A minibinder for an actinomycete sigma-70 factor

The binder covered a largely helical surface of the DNA-directed RNA polymerase sigma-70 factor from Actinomycetes. On this surface, leucines and aromatic rings offered nonpolar packing, while arginines and acidic residues offered charged partners.

Target sequence: MRPSTEQEFLAFVAAATPALFRVAYALTGQQQAAEDLLQSALERVAARWRRIDDPGAYARTVMYHEQISWWRRWKRREVVVARPPERVADDPAAGVALRLSLRAALDRLGPRQRAVLVLRYLEDRPEAEVARLLGCSPKTVASQASRGLARLRELCPELGSLEEAR

Starting minibinder, 72 residues: SLERVLRRAQRLADEGNLAAALIVIVGTLEFFEAFSSSSSSSSSSSSDDEDLAELRELYRELRRRARERAAR

Backbone model:
Amino acid sequence: MRPSTEQEFLAFVAAATPALFRVAYALTGQQQAAEDLLQSALERVAARWRRIDDPGAYARTVMYHEQISWWRRWKRREVVVARPPERVADDPAAGVALRLSLRAALDRLGPRQRAVLVLRYLEDRPEAEVARLLGCSPKTVASQASRGLARLRELCPELGSLEEAR
Amino acid sequence: SLERVLRRAQRLADEGNLAAALIVIVGTLEFFEAFSSSSSSSSSSSSDDEDLAELRELYRELRRRARERAAR
């Protein structure tokens, strides 16, 4: 990589890492897994730097596909028990309890539904952009978002029932 | 910024999309609690602390509203 191209890449990494890490964390639910996922995506960006028009979008696409591959390996192991990979256990502290309940529900979604919800709502991206990132139609993004939200409501019924009435 | 996140979550809640509002709130809190605690020397961010507290209060209100809706 030529020096000026390397400087452009390093500038991209410095500017984009906080946003990309947030996506990786939302997809994986665990800091070490998010760091590994982000690093893998950035290595792919570096290898193809001169051929990529939008490295932030490419990194997100890489992270999505790698998360699907990882999930399929673990899903295959859990088909017998019908469970996603386990996360670190409960944390009853107030703000962490909130995170744990919704994190558990996100982990039960299929990886495309999770990615759609993260990109559409956490990153506030339009359906057409999410469709390009995930390699599907905007209609598919819309239906996956609607189904993902509905599934999340089914998986988190106790959030309201466990909270005191005030 | 956290202020934009708060406005986005409130807008989604006002539109009746409580599940989407919760994704915004929880995803943001999850990130800040994982990331900010490692940099808790807290250069300059008393307004971030206030915004996080408001975000936690918004979450509690949305859960309460969802519970009332389910009870009907």
């Amino acid at each position: 990589m030529r020096p000026s191209t390397e400087q452009e890449f390093l500038a991209f990494v410095a500017a984009a890492t906080p946003a990309l890490f947030r996506v990786a964390y939302a997809l994986t639910g665990q800091q070490q897994a998010a760091e590994d996922l982000l690093q893998s995506a950035l290595e792919r960006v570096a290898a193809r730097w001169r051929r990529i028009d939008d490295p932030g979008a490419y990194a997100r696409t890489v992270m999505y596909h790698e998360q699907i591959s990882w999930w399929r390996r673990w899903k295959r192991r859990e088909v017998v028990v019908a469970r996603p990979p386990e996360r670190v256990a409960d944390d009853p502290a107030a703000g962490v309890a909130l995170r744990l309940s919704l994190r558990a529900a996100l982990d039960r979604l299929g990886p495309r539904q999770r990615a759609v919800l993260v990109l559409r709502y956490l990153e506030d991206r339009p359906e057409a952009e999410v469709a390009r990132l995930l390699g599907c139609s905007p209609k598919t993004v819309a239906s996956q978002a609607s189904r993902g939200l509905a599934r999340l409501r089914e998986l988190c019924p106790e959030l309201g029932s466990l909270e005191e009435a005030r | 910024s956290l202020e934009r996140v708060l406005r986005r979550a409130q807008r989604l809640a006002d539109e009746g999309n409580l599940a989407a509002a919760l994704i915004v709130i929880v995803g943001t809190l999850e990130f800040f609690e994982a990331f900010s605690s490692s940099s808790s020397s807290s250069s300059s961010s008393s307004s971030d602390d206030e915004d996080l507290a408001e975000l936690r209060e918004l979450y509690r209100e949305l859960r309460r509203r969802a519970r009332e809706r389910a009870a009907r």

Most of the starting contacts came from the binder's second helix. Its A20 and V24 lay against target Y121, I23 against target L117 and L152, and V26 against target R99 and L102. Farther along, binder E30 and A34 met target Y25, and binder F31 met target F21 and R22. The first helix supplied R8, paired with target D124, and the third supplied Y59, resting on target L98.

All structures and outcomes here were computed, so statements about binding describe the quality of a predicted interface and rest on no experiment. Each mutant was made from, and compared with, the best design so far, called the baseline.

Mutant 1. R63H in the binder, when compared with the baseline, produced about equivalent predicted binding. In the third helix, R63 had only grazed target L162, whereas histidine settled against target L98. Binder F35 also gained contact with target F21. This added packing brought no clear benefit, and the starting design remained the baseline.

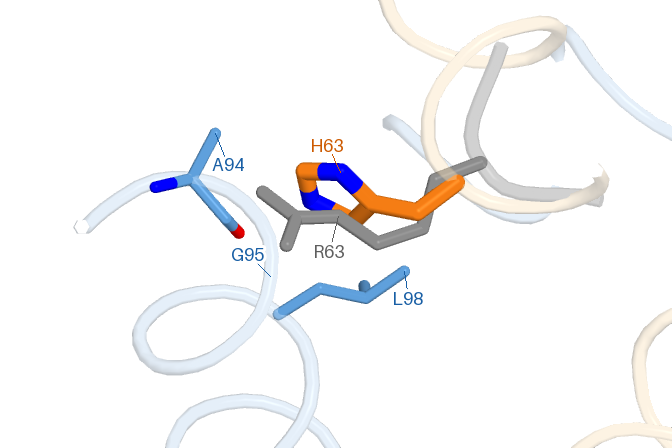
R63H near target A94, G95 and L98, with the old binder laid onto the new pose; close-ups show the old side chain in gray, the new one in orange and target residues in blue. The close-ups each come from a single predicted structure, whose polar contacts are dashed; the text goes by what most predictions agree on, which may be fewer bonds.

Mutant 2. E30K+Y59F was expected to lower affinity for the target sharply. Binder E30 had lain against target Y25 and formed a salt bridge with target R103, while binder Y59 had touched target L98. The mutant could not be placed reliably on the target, so its contacts were unknown. Lysine plausibly turned attraction to R103 into repulsion, but Y59 lost its hydroxyl at the same time, and the two effects could not be separated. Both swaps were dropped.

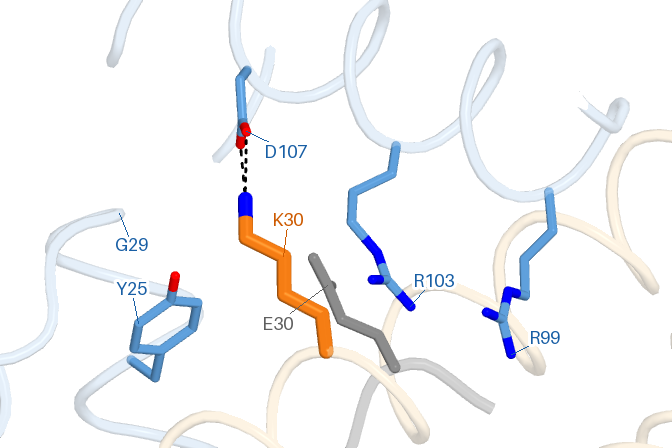
E30K with target Y25, G29, R99, R103 and D107.

Mutant 3. With L18F+F31Y, the prediction was that the binder might well bind the target more avidly. Both positions lay in the second helix. L18 had lacked a consistent partner, but the larger phenylalanine reached target L162 and E163 and made a backbone hydrogen bond to E163. Y31 kept the old ring's contacts with target F21 and R22, and binder F35 gained contact with F21. The new packing at position 18 offered a likely explanation, although neither swap was tested alone. Both entered the baseline.

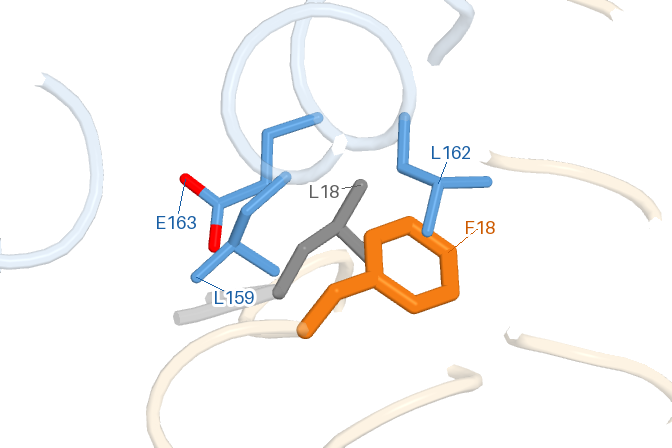
L18F with target L159, L162 and E163.

Mutant 4. As a result of R8L+G27K, much of the predicted affinity was lost. Binder R8 had formed a salt bridge with target D124 and hydrogen bonds to the backbone of target Y121 and L122, none of which a leucine side chain could supply. G27, in the second helix, had just brushed target L122 and may have occupied a space too tight for lysine. No dependable bound arrangement emerged, and either swap could have been responsible. Neither was kept.

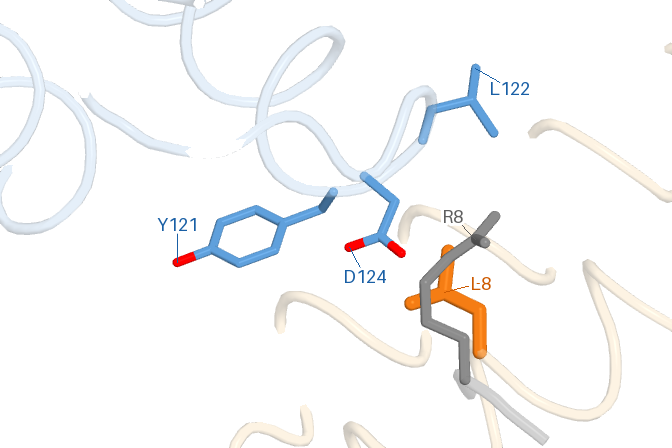
R8L with target Y121, L122 and D124.

Mutant 5. R69N, when compared with the baseline, produced tighter modelled binding. Near the end of the third helix, R69 had leaned on target A165. Asparagine preserved that contact, added packing against target S161 and hydrogen-bonded to its backbone. Binder Y31 also picked up target P18. The short, neutral amide may have suited the backbone at S161 in this design, and R69N was carried forward.

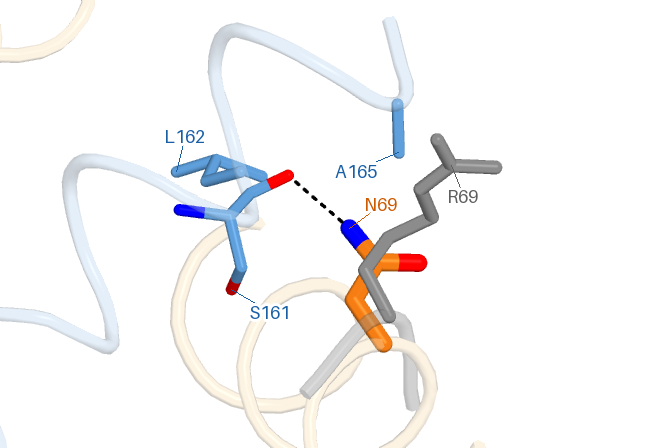
R69N with target S161, L162 and A165.

Mutant 6. E30D was expected to leave affinity for the target essentially intact. In the current baseline, binder E30 lay against target Y25 and R99. The shorter aspartate gave up that packing but formed a salt bridge with R99. Together with mutant 2, this suggested that negative charge mattered more than side-chain length beside the target's arginines. E30 was retained.

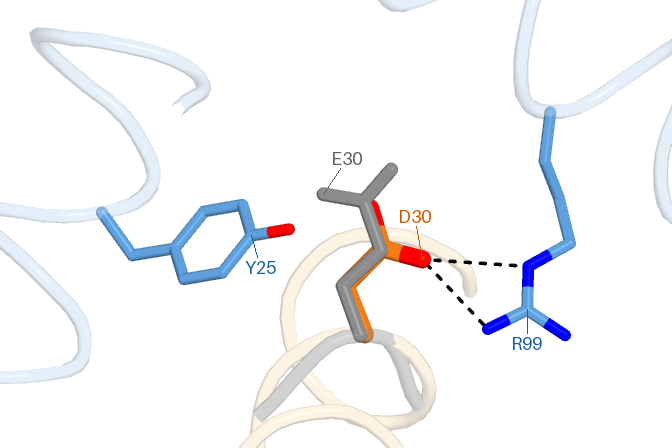
E30D with target Y25 and R99.

Mutant 7. With N69M+A70S, the binder was predicted to bind the target less avidly. Methionine still contacted target S161 and A165, but the asparagine's hydrogen bond to the S161 backbone disappeared. Next door in the third helix, A70 had only skimmed S161, and serine made similarly faint contact with target E158 and S161. The missing hydrogen bond was a possible cause, but so was serine's lower helix propensity. The pair was discarded.

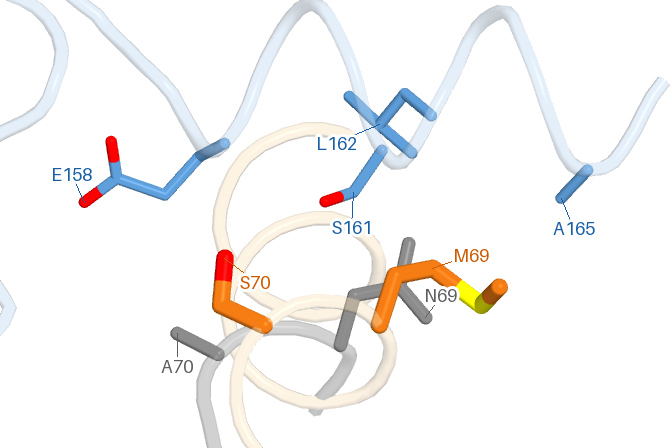
N69M+A70S with target E158, S161, L162 and A165.

Mutant 8. As a result of R67Y, computed affinity was neither clearly gained nor lost. In the third helix, R67 had grazed target A93, and tyrosine did little more at target A94 and A97. Binder L29 gained contact with target R99. Position 67 appeared too peripheral for a ring to bury much surface, and the baseline stood.

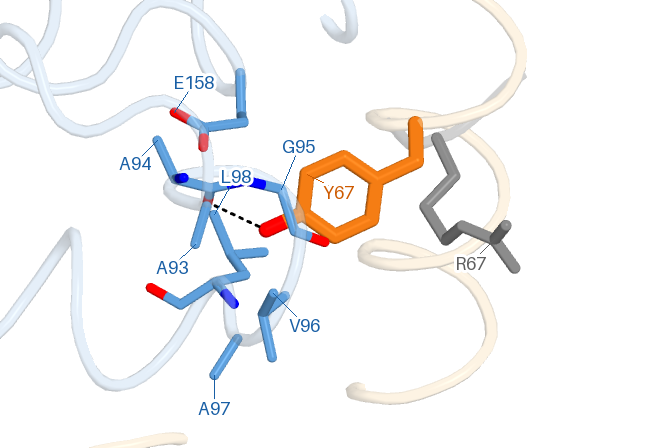
R67Y with target A93, A94, A97 and nearby residues.

Mutant 9. Y31D, when compared with the baseline, produced far looser predicted binding. The binder's tyrosine had spread across target P18, F21 and R22, whereas aspartate reached only R22. Binder L22 also lost target L98, and new contacts of binder L12 with target Y121 and binder F35 with target P18 did not compensate. Despite the nearby arginine, this patch seemed to prefer a broad ring to a small acid, which is costly to remove from water. Y31 stayed.

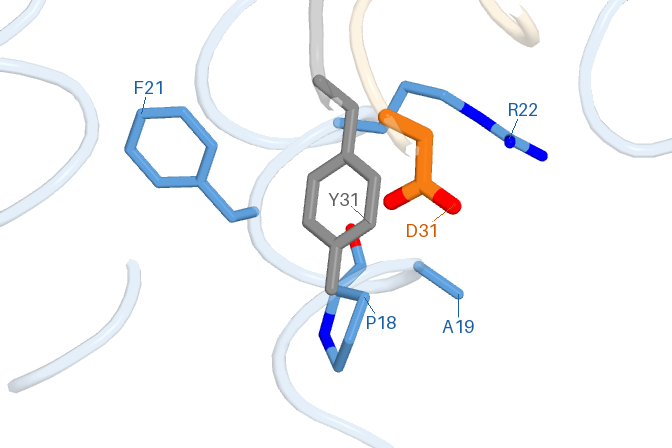
Y31D with target P18, A19, F21 and R22.

Mutant 10. F18Y was expected to leave affinity about where it was. Either ring at binder position 18 lay against target L162, E163 and R166. The backbone hydrogen bond to E163 was absent with tyrosine, while binder R63 gained one to the backbone of target G95. The shared aromatic packing probably explained the tolerance, and F18 was retained.

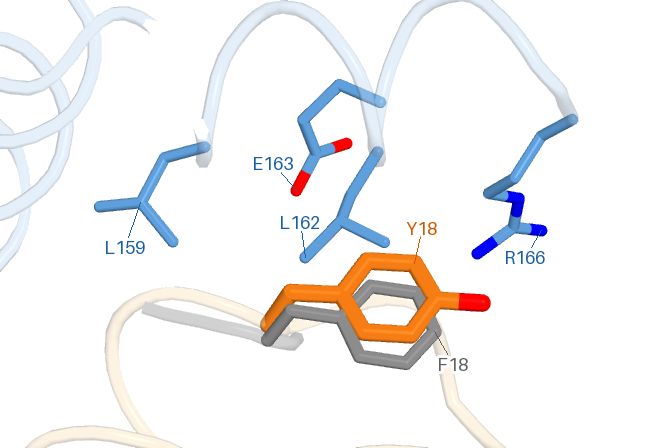
F18Y with target L159, L162, E163 and R166.

Mutant 11. With Y31W, the modelled binder might well bind the target less avidly. Tryptophan touched target P18, F21 and R22, just as tyrosine had, but binder L22 lost its contact with target L98. The local contacts did not explain the decline, though the bulkier ring may have shifted the second helix. Aromatic character alone was apparently insufficient, and the swap was rejected.

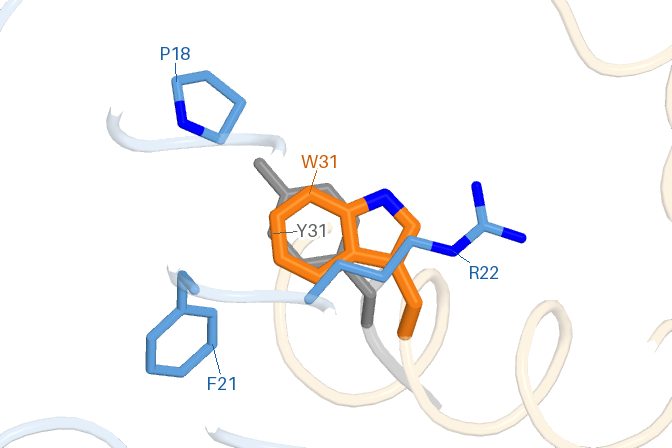
Y31W with target P18, F21 and R22.

Mutant 12. As a result of R63T, predicted affinity showed no clear gain or loss. Binder R63 now rested against target A94 and G95, and threonine did the same. Binder R67 also came to rest on A94. The length and positive charge of arginine therefore seemed dispensable at position 63, but the baseline did not change.

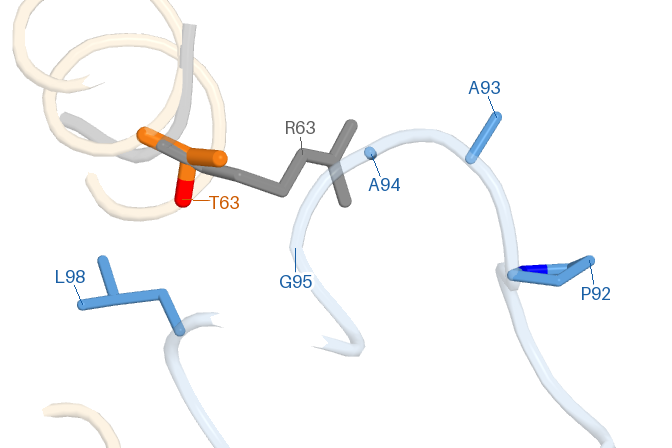
R63T with target P92, A93, A94, G95 and L98.

Mutant 13. A13I, when compared with the baseline, produced much the same computed binding. Neither alanine nor isoleucine at this first-helix position made lasting contact with the target, so the added nonpolar bulk had no evident partner there. A13 was kept.

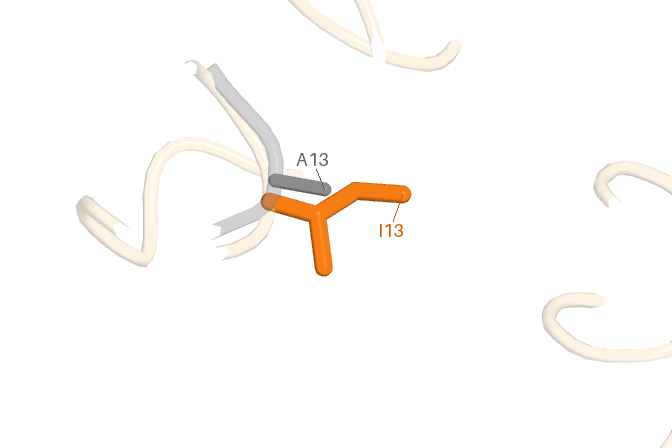
A13I, with no target residue close enough to be drawn.

Mutant 14. R63D was expected to raise affinity for the target. Where the binder's arginine had touched target A94 and G95, aspartate lay against target L98 and hydrogen-bonded to its backbone. A short carboxylate is well suited to accepting a bond from a backbone NH. Histidine had reached L98 in an earlier baseline without benefit, and threonine had merely kept the arginine's contacts, so the hydrogen bond was the likeliest distinction. R63D joined the baseline.

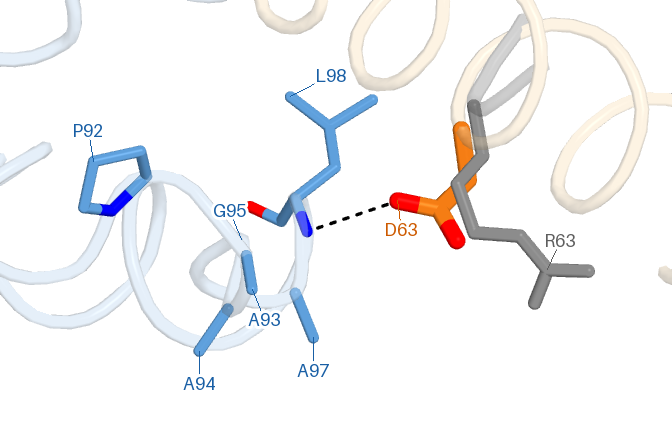
R63D with target P92, A93, A94, G95, A97 and L98.

Mutant 15. With N69R, the binder was predicted to bind the target much as before. Restoring arginine removed the hydrogen bond to the backbone of target S161, kept packing against that residue and added target A165. The advantage of asparagine in mutant 5 thus seemed to depend on the surrounding design, which now included D63, and its hydrogen bond did not appear essential. N69 remained.

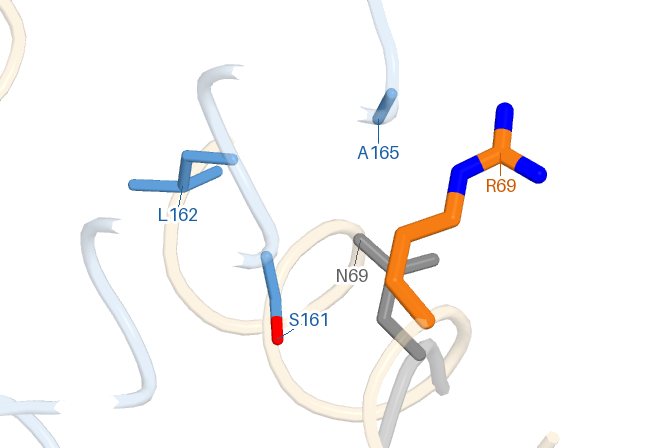
N69R with target S161, L162 and A165.

Mutant 16. As a result of A34L, modelled affinity was neither appreciably gained nor lost. In the second helix, A34 had touched target Y25, and leucine extended the contact to target F21 and Q31. The contacts did not reveal why this wider reach brought no benefit, and A34 was retained.

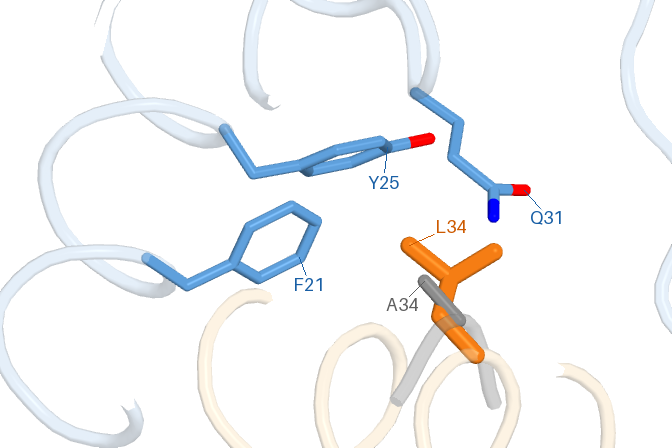
A34L with target F21, Y25 and Q31.

The best design overall was mutant 14, which carried L18F+F31Y+R63D+R69N. Its predicted binding was far better than that of the starting design, and its interface was modelled with confidence.

Final sequence: SLERVLRRAQRLADEGNFAAALIVIVGTLEYFEAFSSSSSSSSSSSSDDEDLAELRELYRELDRRARENAAR

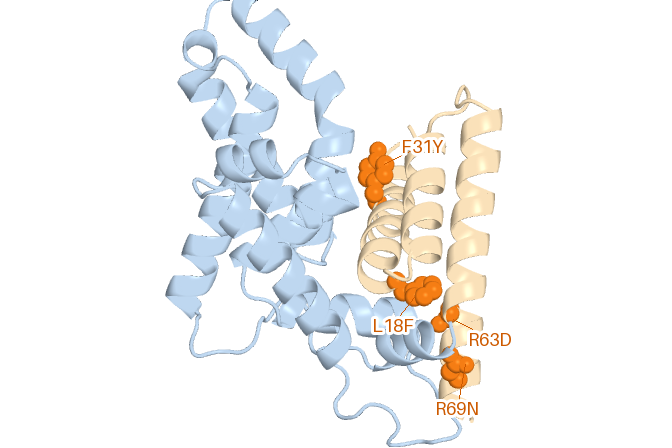
The whole final complex, with the target in pale blue, the binder in pale orange and the side chains that differ from the start as orange spheres.

Against this target, the predictions favored a second helix with a largely nonpolar face, in which binder A19, A20, L22, I23, V24 and V26 covered the target's leucines and Y121. They favored an aromatic residue toward each end of that helix: phenylalanine or tyrosine at binder position 18, against target L162 and E163, and tyrosine at position 31, against target F21 and R22.

Around this core, the favored design placed arginine at binder position 8 beside target D124, an acid at 30 near target R99 and R103, and tyrosine at 59 and aspartate at 63 against target L98. Asparagine suited position 69, although arginine did about as well once D63 was present. Extra bulk at binder position 13 or 34, or a ring at 67, offered no predicted gain. The predictions argued against aspartate or tryptophan at 31, against N69M+A70S, and strongly against E30K+Y59F and R8L+G27K, the pairs that each removed a salt-bridging residue.